The target was a DUF370 domain-containing protein from a Clostridiaceae bacterium.

Target sequence: MYVHIGGEYVVSDRFIVAIIDLDHVYPHQTDMKRFLMAQEKSGRMEYIGTELPQSLIITMDRSFVSPLSSQTIVQRMLKGAENQEKTIPKSM

Starting nanobody, numbered sequentially along the chain: QVQLVETGGGLVQPGGSLRLSCTASGFSIKDLIMTWYRQAPGKQRELVAVINSSSTYKNYTDSVRGRFTISRDNTKNMVYLQMNSLKPEDTAVYYCNVLGSDSWGQGTQVTVSS

Predicted complex (target, then binder):
Amino acid sequence: MYVHIGGEYVVSDRFIVAIIDLDHVYPHQTDMKRFLMAQEKSGRMEYIGTELPQSLIITMDRSFVSPLSSQTIVQRMLKGAENQEKTIPKSM
Amino acid sequence: QVQLVETGGGLVQPGGSLRLSCTASGFSIKDLIMTWYRQAPGKQRELVAVINSSSTYKNYTDSVRGRFTISRDNTKNMVYLQMNSLKPEDTAVYYCNVLGSDSWGQGTQVTVSS
């Protein structure tokens, strides 16, 4: 299932490793600083749009700074899973 | 020994300006994405501005867009927040931080009051 994560960007929900709030203080993490430094240094940070940054989406390939809230992205993933389940044929 | 120190806060009248500074010690900011957050009494700490390592991406929360400017000086290991046209609702403790870090400094108090 592909999930819109802001602007023109669409990613497979299977590749999403983490979704982190930027607009509020997020949970304790010990190594995110070094990981994000590496992503930035290697050109694997994508900055989506020109509007409110609300979430950081980490995927297996690269990371995205998104104007969508983490809640919005999670809800899209949950609806996508529901839709895929409902659209899968039962004839097997 | 690793720390971020915010300075430049103070009391200012509405419409005034302040420039906040953030000094990093014990590490280099040159490859890091830097942020400013703020926290008003009784509220959650909220993102104000973000700047990537090369200053090619800058972004702001809507309530400060057009009034605040984030900048950085990697050779001095510093980040700045220029705050213009200040409003009472900008009153908060301001924190700079590294994106992805759970380690916060003391912050600097900004009070906008007549």
């Amino acid at each position: 299932m592909y999930v819109h994560i802001g602007g023109e960007y669409v990613v497979s929900d299977r590749f999403i490793v983490a979704i982190i709030d930027l607009d509020h203080v997020y949970p304790h993490q010990t190594d995110m600083k070094r990981f994000l430094m590496a992503q930035e240094k290697s050109g694997r940070m994508e900055y989506i749009g020109t509007e409110l940054p609300q979430s950081l989406i980490i995927t297996m390939d690269r990371s995205f700074v998104s104007p969508l809230s983490s809640q919005t992205i999670v809800q899209r993933m949950l609806k996508g899973a529901e839709n895929q389940e409902k659209t899968i044929p039962k004839s097997m | 020994q690793v720390q971020l120190v915010e300075t430049g806060g103070g009391l200012v009248q509405p419409g005034g300006s302040l420039r906040l500074s953030c000094t990093a010690s014990g590490f280099s900011i040159k490859d890091l994405i830097m942020t400013w957050y703020r926290q008003a009494p009784g509220k959650q700490r909220e993102l104000v501005a973000v700047i990537n390592s090369s200053s090619t991406y800058k972004n702001y929360t809507d309530s400060v867009r057009g009034r605040f400017t984030i900048s950085r000086d990697n050779t001095k290991n510093m980040v700045y927040l220029q705050m213009n046209s200040l409003k009472p609702e900008d009153t908060a403790v301001y924190y700079c931080n590294v994106l992805g870090s759970d380690s916060w400094g003391q912050g600097t108090q900004v009070t906008v009051s007549s």

All structures and binding effects described here were predicted by computation, and none was measured in an experiment.

The first mutant combined L32→M in the binder's CDR1 with N52→F in CDR2, and the predicted effect was strongly negative. In the starting design, L32 rested against target M37 and N52 against target Y47. The mutant could not be placed reliably on the target, so its contacts were unknown. A phenyl ring may have been too bulky for position 52, but the two replacements were not separated.

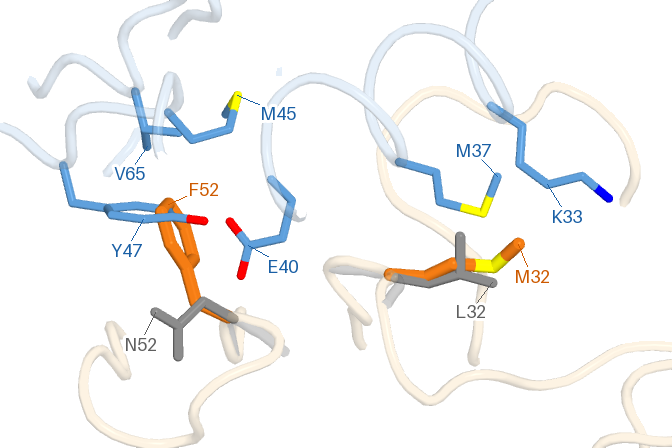
Binder N52→F and L32→M are overlaid on the earlier pose near target M37, E40 and Y47, with old side chains in gray, new ones in orange and target residues in blue. Here and below, any dashes link polar atoms that lie close in one sampled model; the text follows the consensus of the predictions, so the two can differ.

N59→D, made alone in CDR2, was computed to be highly unfavorable. Binder N59 had hydrogen-bonded to the backbone of target E51 and lain against target P53, and with aspartate no dependable complex emerged. Aspartate has much the same shape but lacks the amide donor and would bring a negative charge toward target E51, either of which could explain the loss.

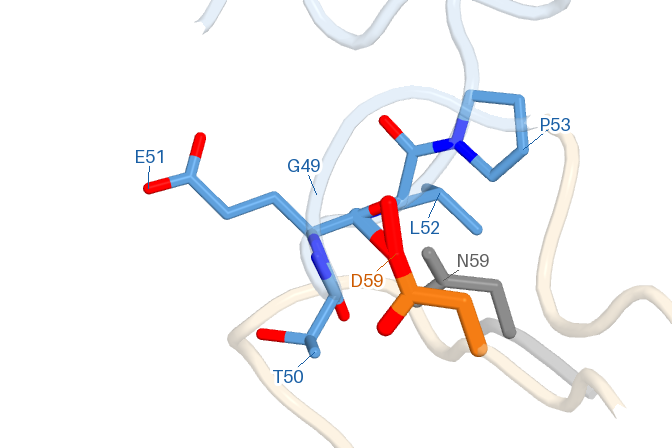
Binder N59→D is shown beside the target loop from G49 to P53.

Pairing L32→E with Y57→M also had a large negative predicted effect. The original binder residues touched target M37 and Y47, respectively, and the mutant had no well-defined binding arrangement. A charge beside methionine or the loss of an aromatic partner for tyrosine could each have been costly. The starting design remained the current lead.

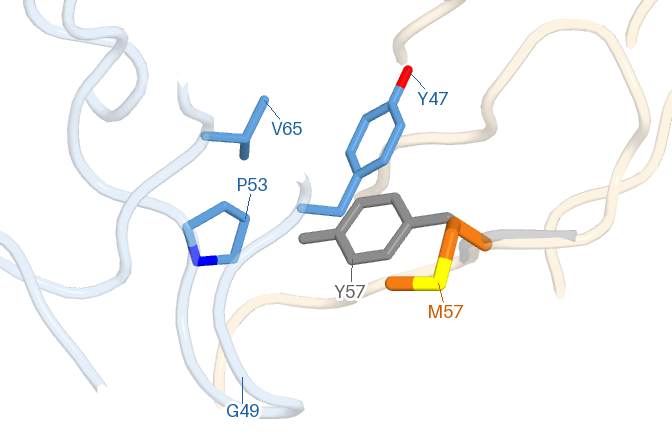
Binder Y57→M is overlaid on the earlier pose near target Y47, P53 and V65.

The next mutant carried F27→L in CDR1 and V50→L in CDR2, and it was computed to be favorable. Binder position 27 had no consistent target contact with either side chain. Position 50 went from grazing target P53 to grazing target Y47, while binder Y37 lost its packing against target L22. These contacts did not explain the gain. Both replacements were carried forward in the current lead.

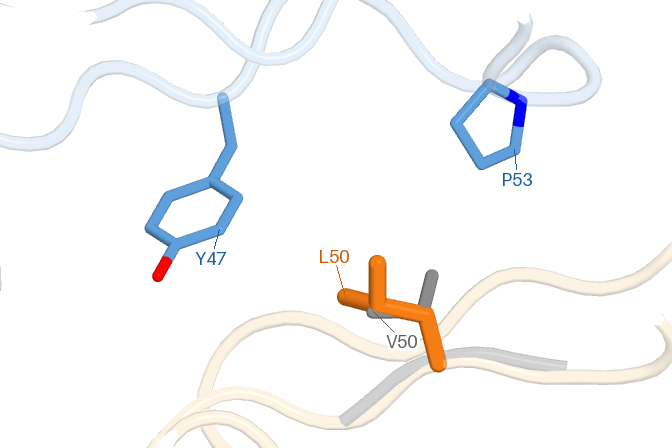
Binder V50→L is shown with target Y47 and P53.

For G100→L in CDR3, the predicted effect was strongly negative. The glycine had formed main-chain hydrogen bonds with target M32 and K33. Leucine reached the hydrophobic target residues I20, L22, M32 and L36, but those bonds disappeared, as did the backbone bond between binder R45 and target V25. Packing also shifted around binder Q44, L47 and N59. In this background, the added nonpolar contact apparently did not repay the lost backbone pairing.

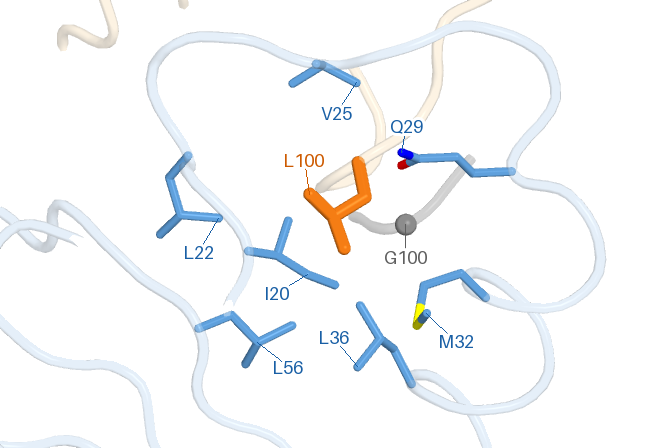
Binder G100→L is shown among target I20, L22, M32, L36 and L56.

S53→Y together with D102→R was computed to be very unfavorable. Binder S53 had held target E40 through both backbone and side-chain hydrogen bonds, whereas binder D102 sat against the like-charged target D31. Arginine might have relieved that repulsion, but no trustworthy placement was obtained. One possibility was that tyrosine could not reproduce the close polar fit of serine.

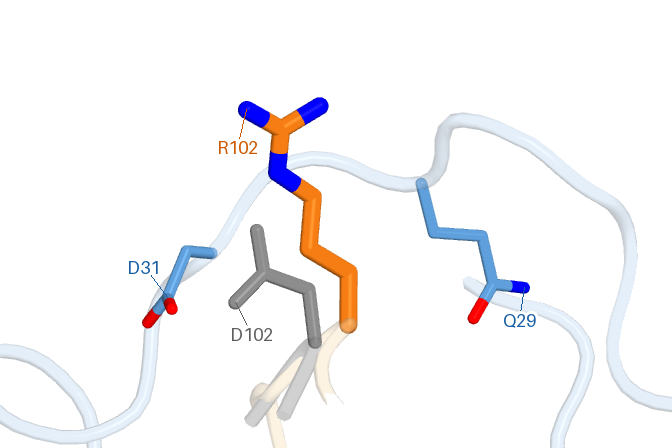
Binder D102→R is shown near target Q29 and D31.

A mutant with Y57→V and G100→E gave a large negative predicted effect. V57 still met target Y47, and E100 lay against target L22 and L36 and hydrogen-bonded to target H28, whose backbone also gained a bond from binder D102. However, position 100 lost its main-chain bonds to target M32 and K33, and binder R45 and L47 lost theirs to target V25 and D23. That disruption, along with a carboxylate among leucines, probably outweighed the new bonds.

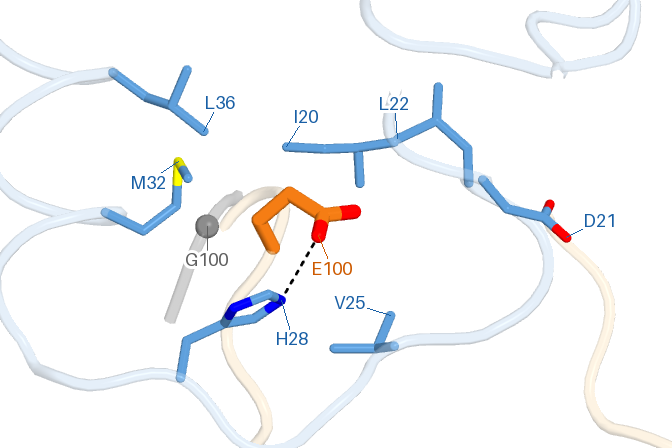
Binder G100→E is shown with target L22, H28, M32 and L36.

The combination of Y57→F and S101→R was computed to be highly unfavorable. F57 preserved the contact with target Y47. R101 stayed against target K33, as serine had, but now set one positive charge beside another. The backbone bonds from binder R45 and L47 to target V25 and D23 were again missing. Repulsion was a plausible contributor, although the loss of the tyrosine hydroxyl was not tested alone.

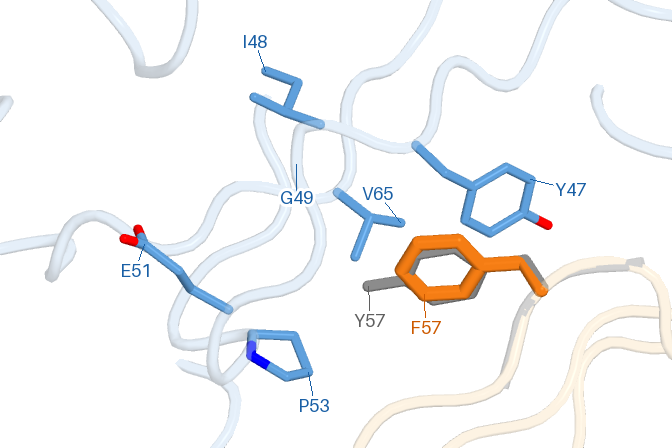
Binder Y57→F is shown near target Y47, E51, P53 and V65.

With D31→S and S101→V, the predicted effect was sharply negative. In the current lead, binder D31 leaned on target K41 and binder S101 on target K33. The mutant settled into no reliable position, leaving no new contacts to compare. It removed an acid near one lysine and a hydroxyl near another, and either change might have mattered.

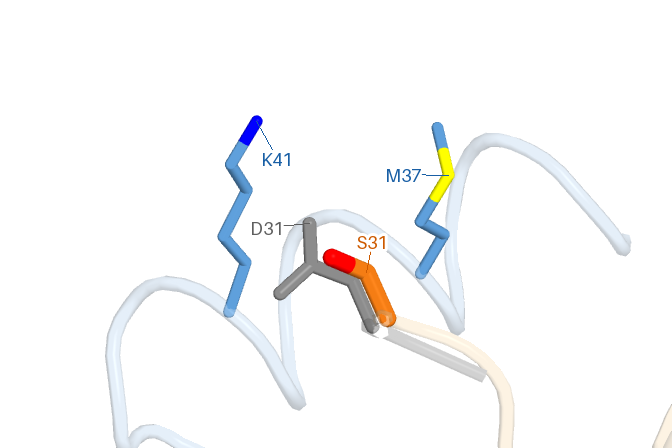
Binder D31→S is shown beside target M37 and K41.

D31→N on its own was computed to be about neutral. Asparagine touched target K41 just as aspartate had, and the close approach of binder K30 to that same lysine went away without evident benefit. A negative charge at binder position 31 therefore seemed dispensable. The replacement was not kept.

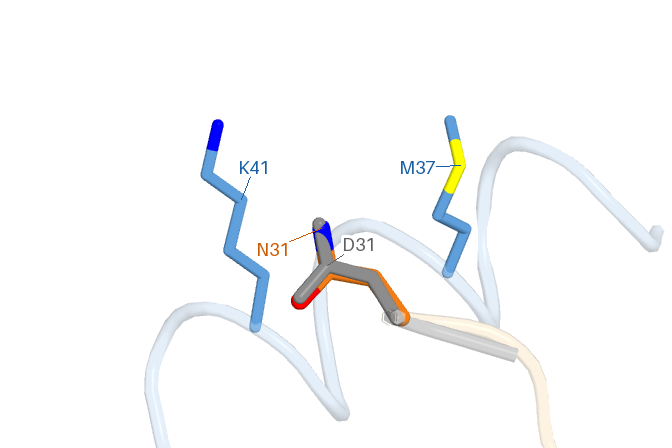
Binder D31→N is shown beside target M37 and K41.

The reversion L27→F, combined with N59→Y, had a strongly negative predicted effect. Binder L27 had no persistent target partner, but N59 hydrogen-bonded to the backbone of target T50 and E51 and rested on target P53. The mutant complex could not be modelled with confidence. As with N59→D, losing a compact amide suited to this loop was a likely cause, though the reversion may have contributed.

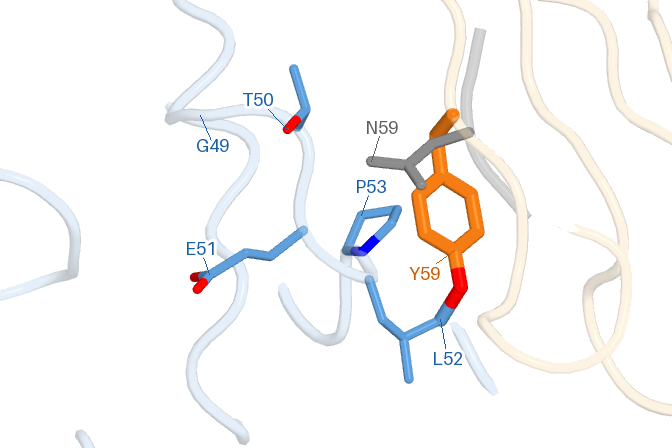
Binder N59→Y is shown along the target loop containing T50, E51 and P53.

N52→W with G100→V was computed to be very unfavorable. Binder N52 had contacted target Y47, and G100 had paired with the main chain of target M32 and K33. No convincing pose was found for the mutant. Tryptophan may have crowded the CDR2 contact, and a β-branched valine may have distorted the CDR3 backbone.

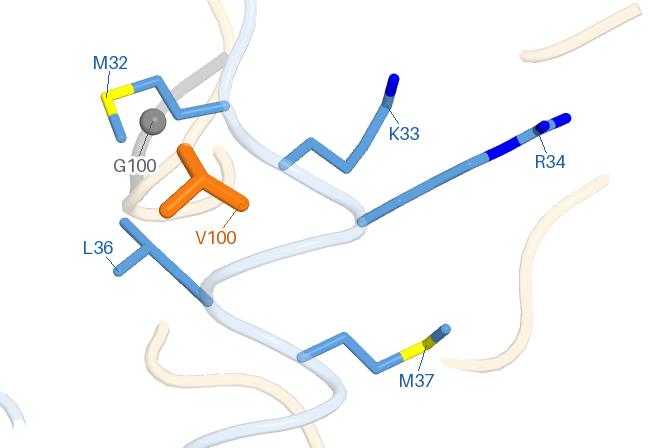
Binder G100→V is overlaid on the earlier pose near target M32, K33, L36 and M37.

The single replacement L32→G had a positive predicted effect. Leucine had sat against target M37, which glycine only brushed. In exchange, binder L27 now reached target K33 and M37, and binder I33 gained contact with target Y47. Removing the side chain, or freeing the backbone, seemed to let CDR1 settle so that neighboring hydrophobic residues could engage the target. This mutant became the current lead.

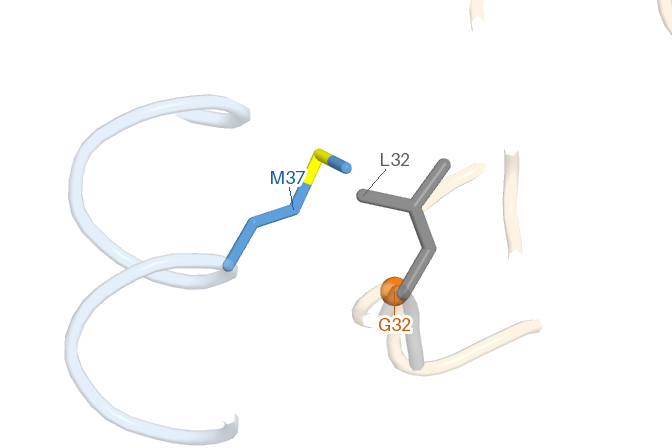
Binder L32→G is shown next to target M37.

D31→N was tried again in the new background, and the predicted effect was negligible. Both side chains lay against target M37 and K41. Binder K30 no longer came close to the like charge of target K41, but binder Q44 lost a hydrogen bond to target Y26. These changes may have offset each other, and the current lead kept its aspartate.

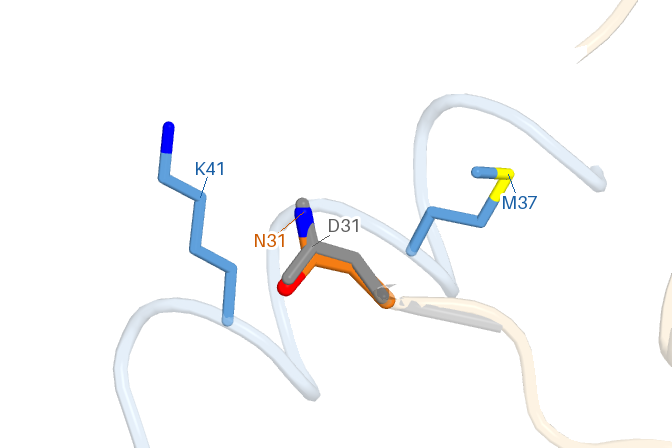
Binder D31→N is shown with target M37 and K41.

Next came L50→I with G100→L, a pair computed to be favorable. I50 made firm contact with target P53, where leucine had only skimmed target Y47 and P53. L100 nestled among target I20, M32, L36 and L56, this time keeping the main-chain bonds to target M32 and K33. Binder R45 also gained packing against target P27, binder W104 hydrogen-bonded to that proline's backbone, and binder V98 met target K33.

Unlike the earlier G100→L mutant, this one added hydrophobic contact without giving up backbone pairing, which probably explained the opposite result. Whether I50, the inherited G32 or both made that possible was not resolved. Both new replacements entered the current lead.

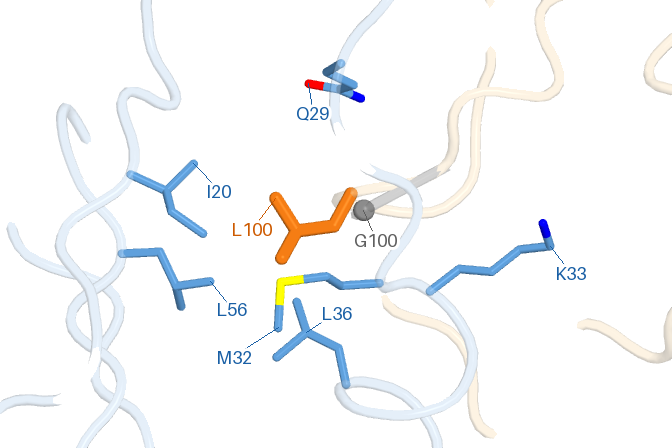
Binder G100→L is shown among target I20, M32, K33, L36 and L56.

For S101→D with S103→T, both in CDR3, the predicted effect was strongly negative. D101 formed a salt bridge with target K33, but the backbone hydrogen bond from position 101 to target Q29 was gone, and T103 did not keep serine's bond to target K33. Binder L27 also came away from that lysine, and binder Q44 from target H24 and Y26. The new charge pair appeared to be a poor trade for the network it replaced.

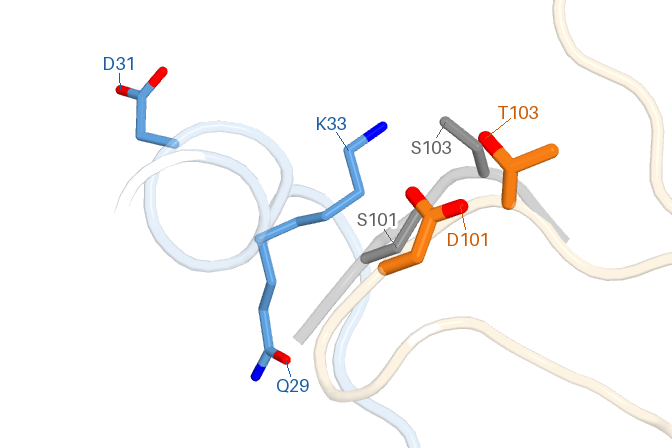
Binder S101→D and S103→T are shown near target Q29, D31 and K33.

V98→N and L100→I together were computed to be highly unfavorable. Valine had fitted against target K33 and M37, which the polar asparagine scarcely reached. I100 retained target I20 and L36 but lost target M32 and L56 and the main-chain bonds to target M32 and K33. The backbone bond from binder R45 to target V25 also broke. Branching near the backbone may suit position 100 poorly, although isoleucine, like valine before it, came with a second replacement.

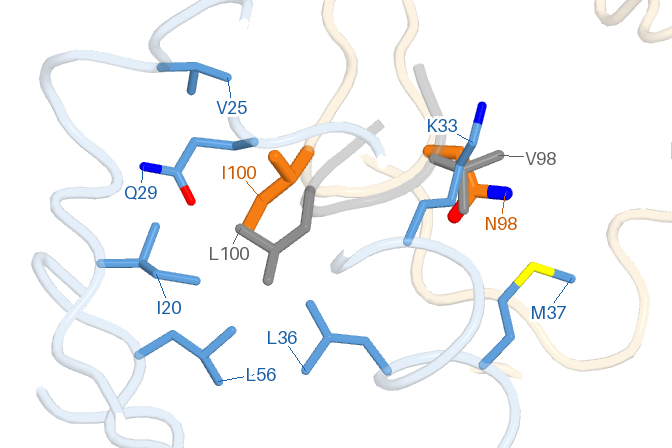
Binder L100→I and V98→N are shown with target I20, K33, L36, M37 and L56.

Y57→N alone had a negative predicted effect, though a less severe one. Asparagine still touched target Y47, and no contacts changed elsewhere, so the contact pattern offered little explanation. A small amide presumably covered the target's ring less well than an aromatic side chain did.

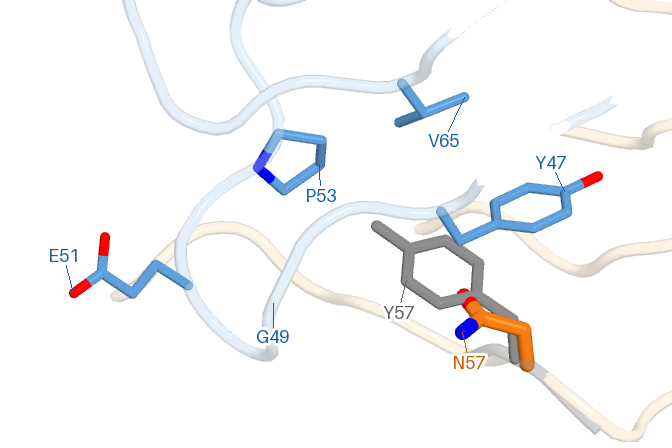
Binder Y57→N is shown near target Y47, P53 and V65.

The mutant carrying S53→Y and Y57→F was computed to be strongly unfavorable. Binder S53 had been hydrogen-bonded to target E40 and Y57 had lain against target Y47, but the mutant's placement was uncertain. F57 had preserved its contact in an earlier mutant, whereas both mutants containing Y53 lacked a reliable pose. This pointed toward position 53 without isolating it.

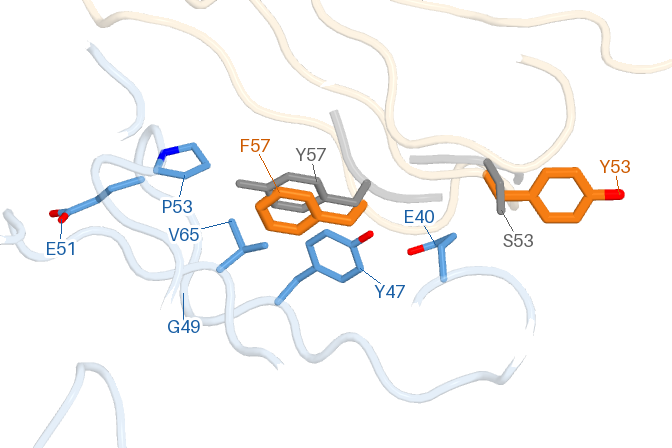
Binder Y57→F and S53→Y are shown with target E40, Y47 and P53.

The best design overall was the lead obtained with L50→I and G100→L. It differed from the start by F27→L, L32→G, V50→I and G100→L. Their combined predicted effect was strongly positive, and the interface was modelled with confidence.

Final nanobody: QVQLVETGGGLVQPGGSLRLSCTASGLSIKDGIMTWYRQAPGKQRELVAIINSSSTYKNYTDSVRGRFTISRDNTKNMVYLQMNSLKPEDTAVYYCNVLLSDSWGQGTQVTVSS

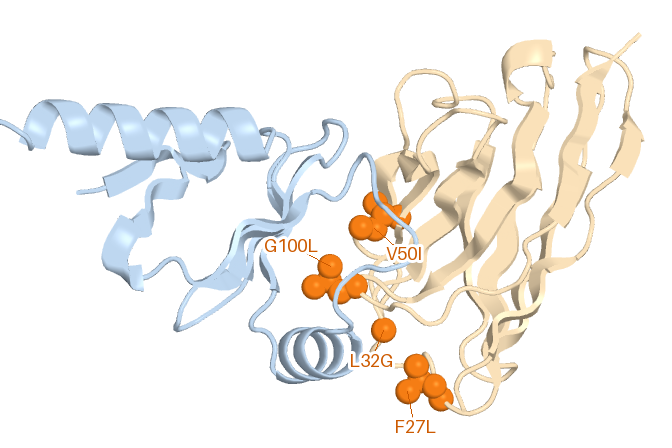
The whole final complex is shown with the target in pale blue, the binder in pale orange and the side chains that differ from the start as orange spheres.

Against this target, the predictions favored hydrophobic contact added on top of intact backbone hydrogen bonds. Leucine at binder position 100 suited the patch formed by target I20, M32, L36 and L56, provided its main chain stayed paired with target M32 and K33. Beside it, nonpolar binder V98 and L99 covered target K33, M37, L22 and L36, while the small polar S101 and S103 bonded to target Q29 and K33. The framework also carried part of the interface, with binder Y37, R45, L47 and W104 bonding to the target backbone between L22 and P27. Every mutant seen to lose the bond from binder R45 to target V25 was computed to be much worse.

In CDR1, the predictions favored glycine at 32 with leucine at 27 against the target helix, kept I33 against target E40, M45 and Y47, and accepted either aspartate or asparagine at 31. In CDR2, the favored set was isoleucine at 50 for target P53, a compact asparagine at 52 and a tyrosine at 57 for target Y47, serine at 53 for target E40, and asparagine at 59 for the backbone of target T50 and E51.

Single replacements argued against an acid at binder position 59 and a small amide at 57. Less directly, paired replacements argued against large aromatics at 52, 53 and 59, glutamate at 32, a polar residue at 98, acidic or β-branched side chains at 100, and a charge of either sign at 101.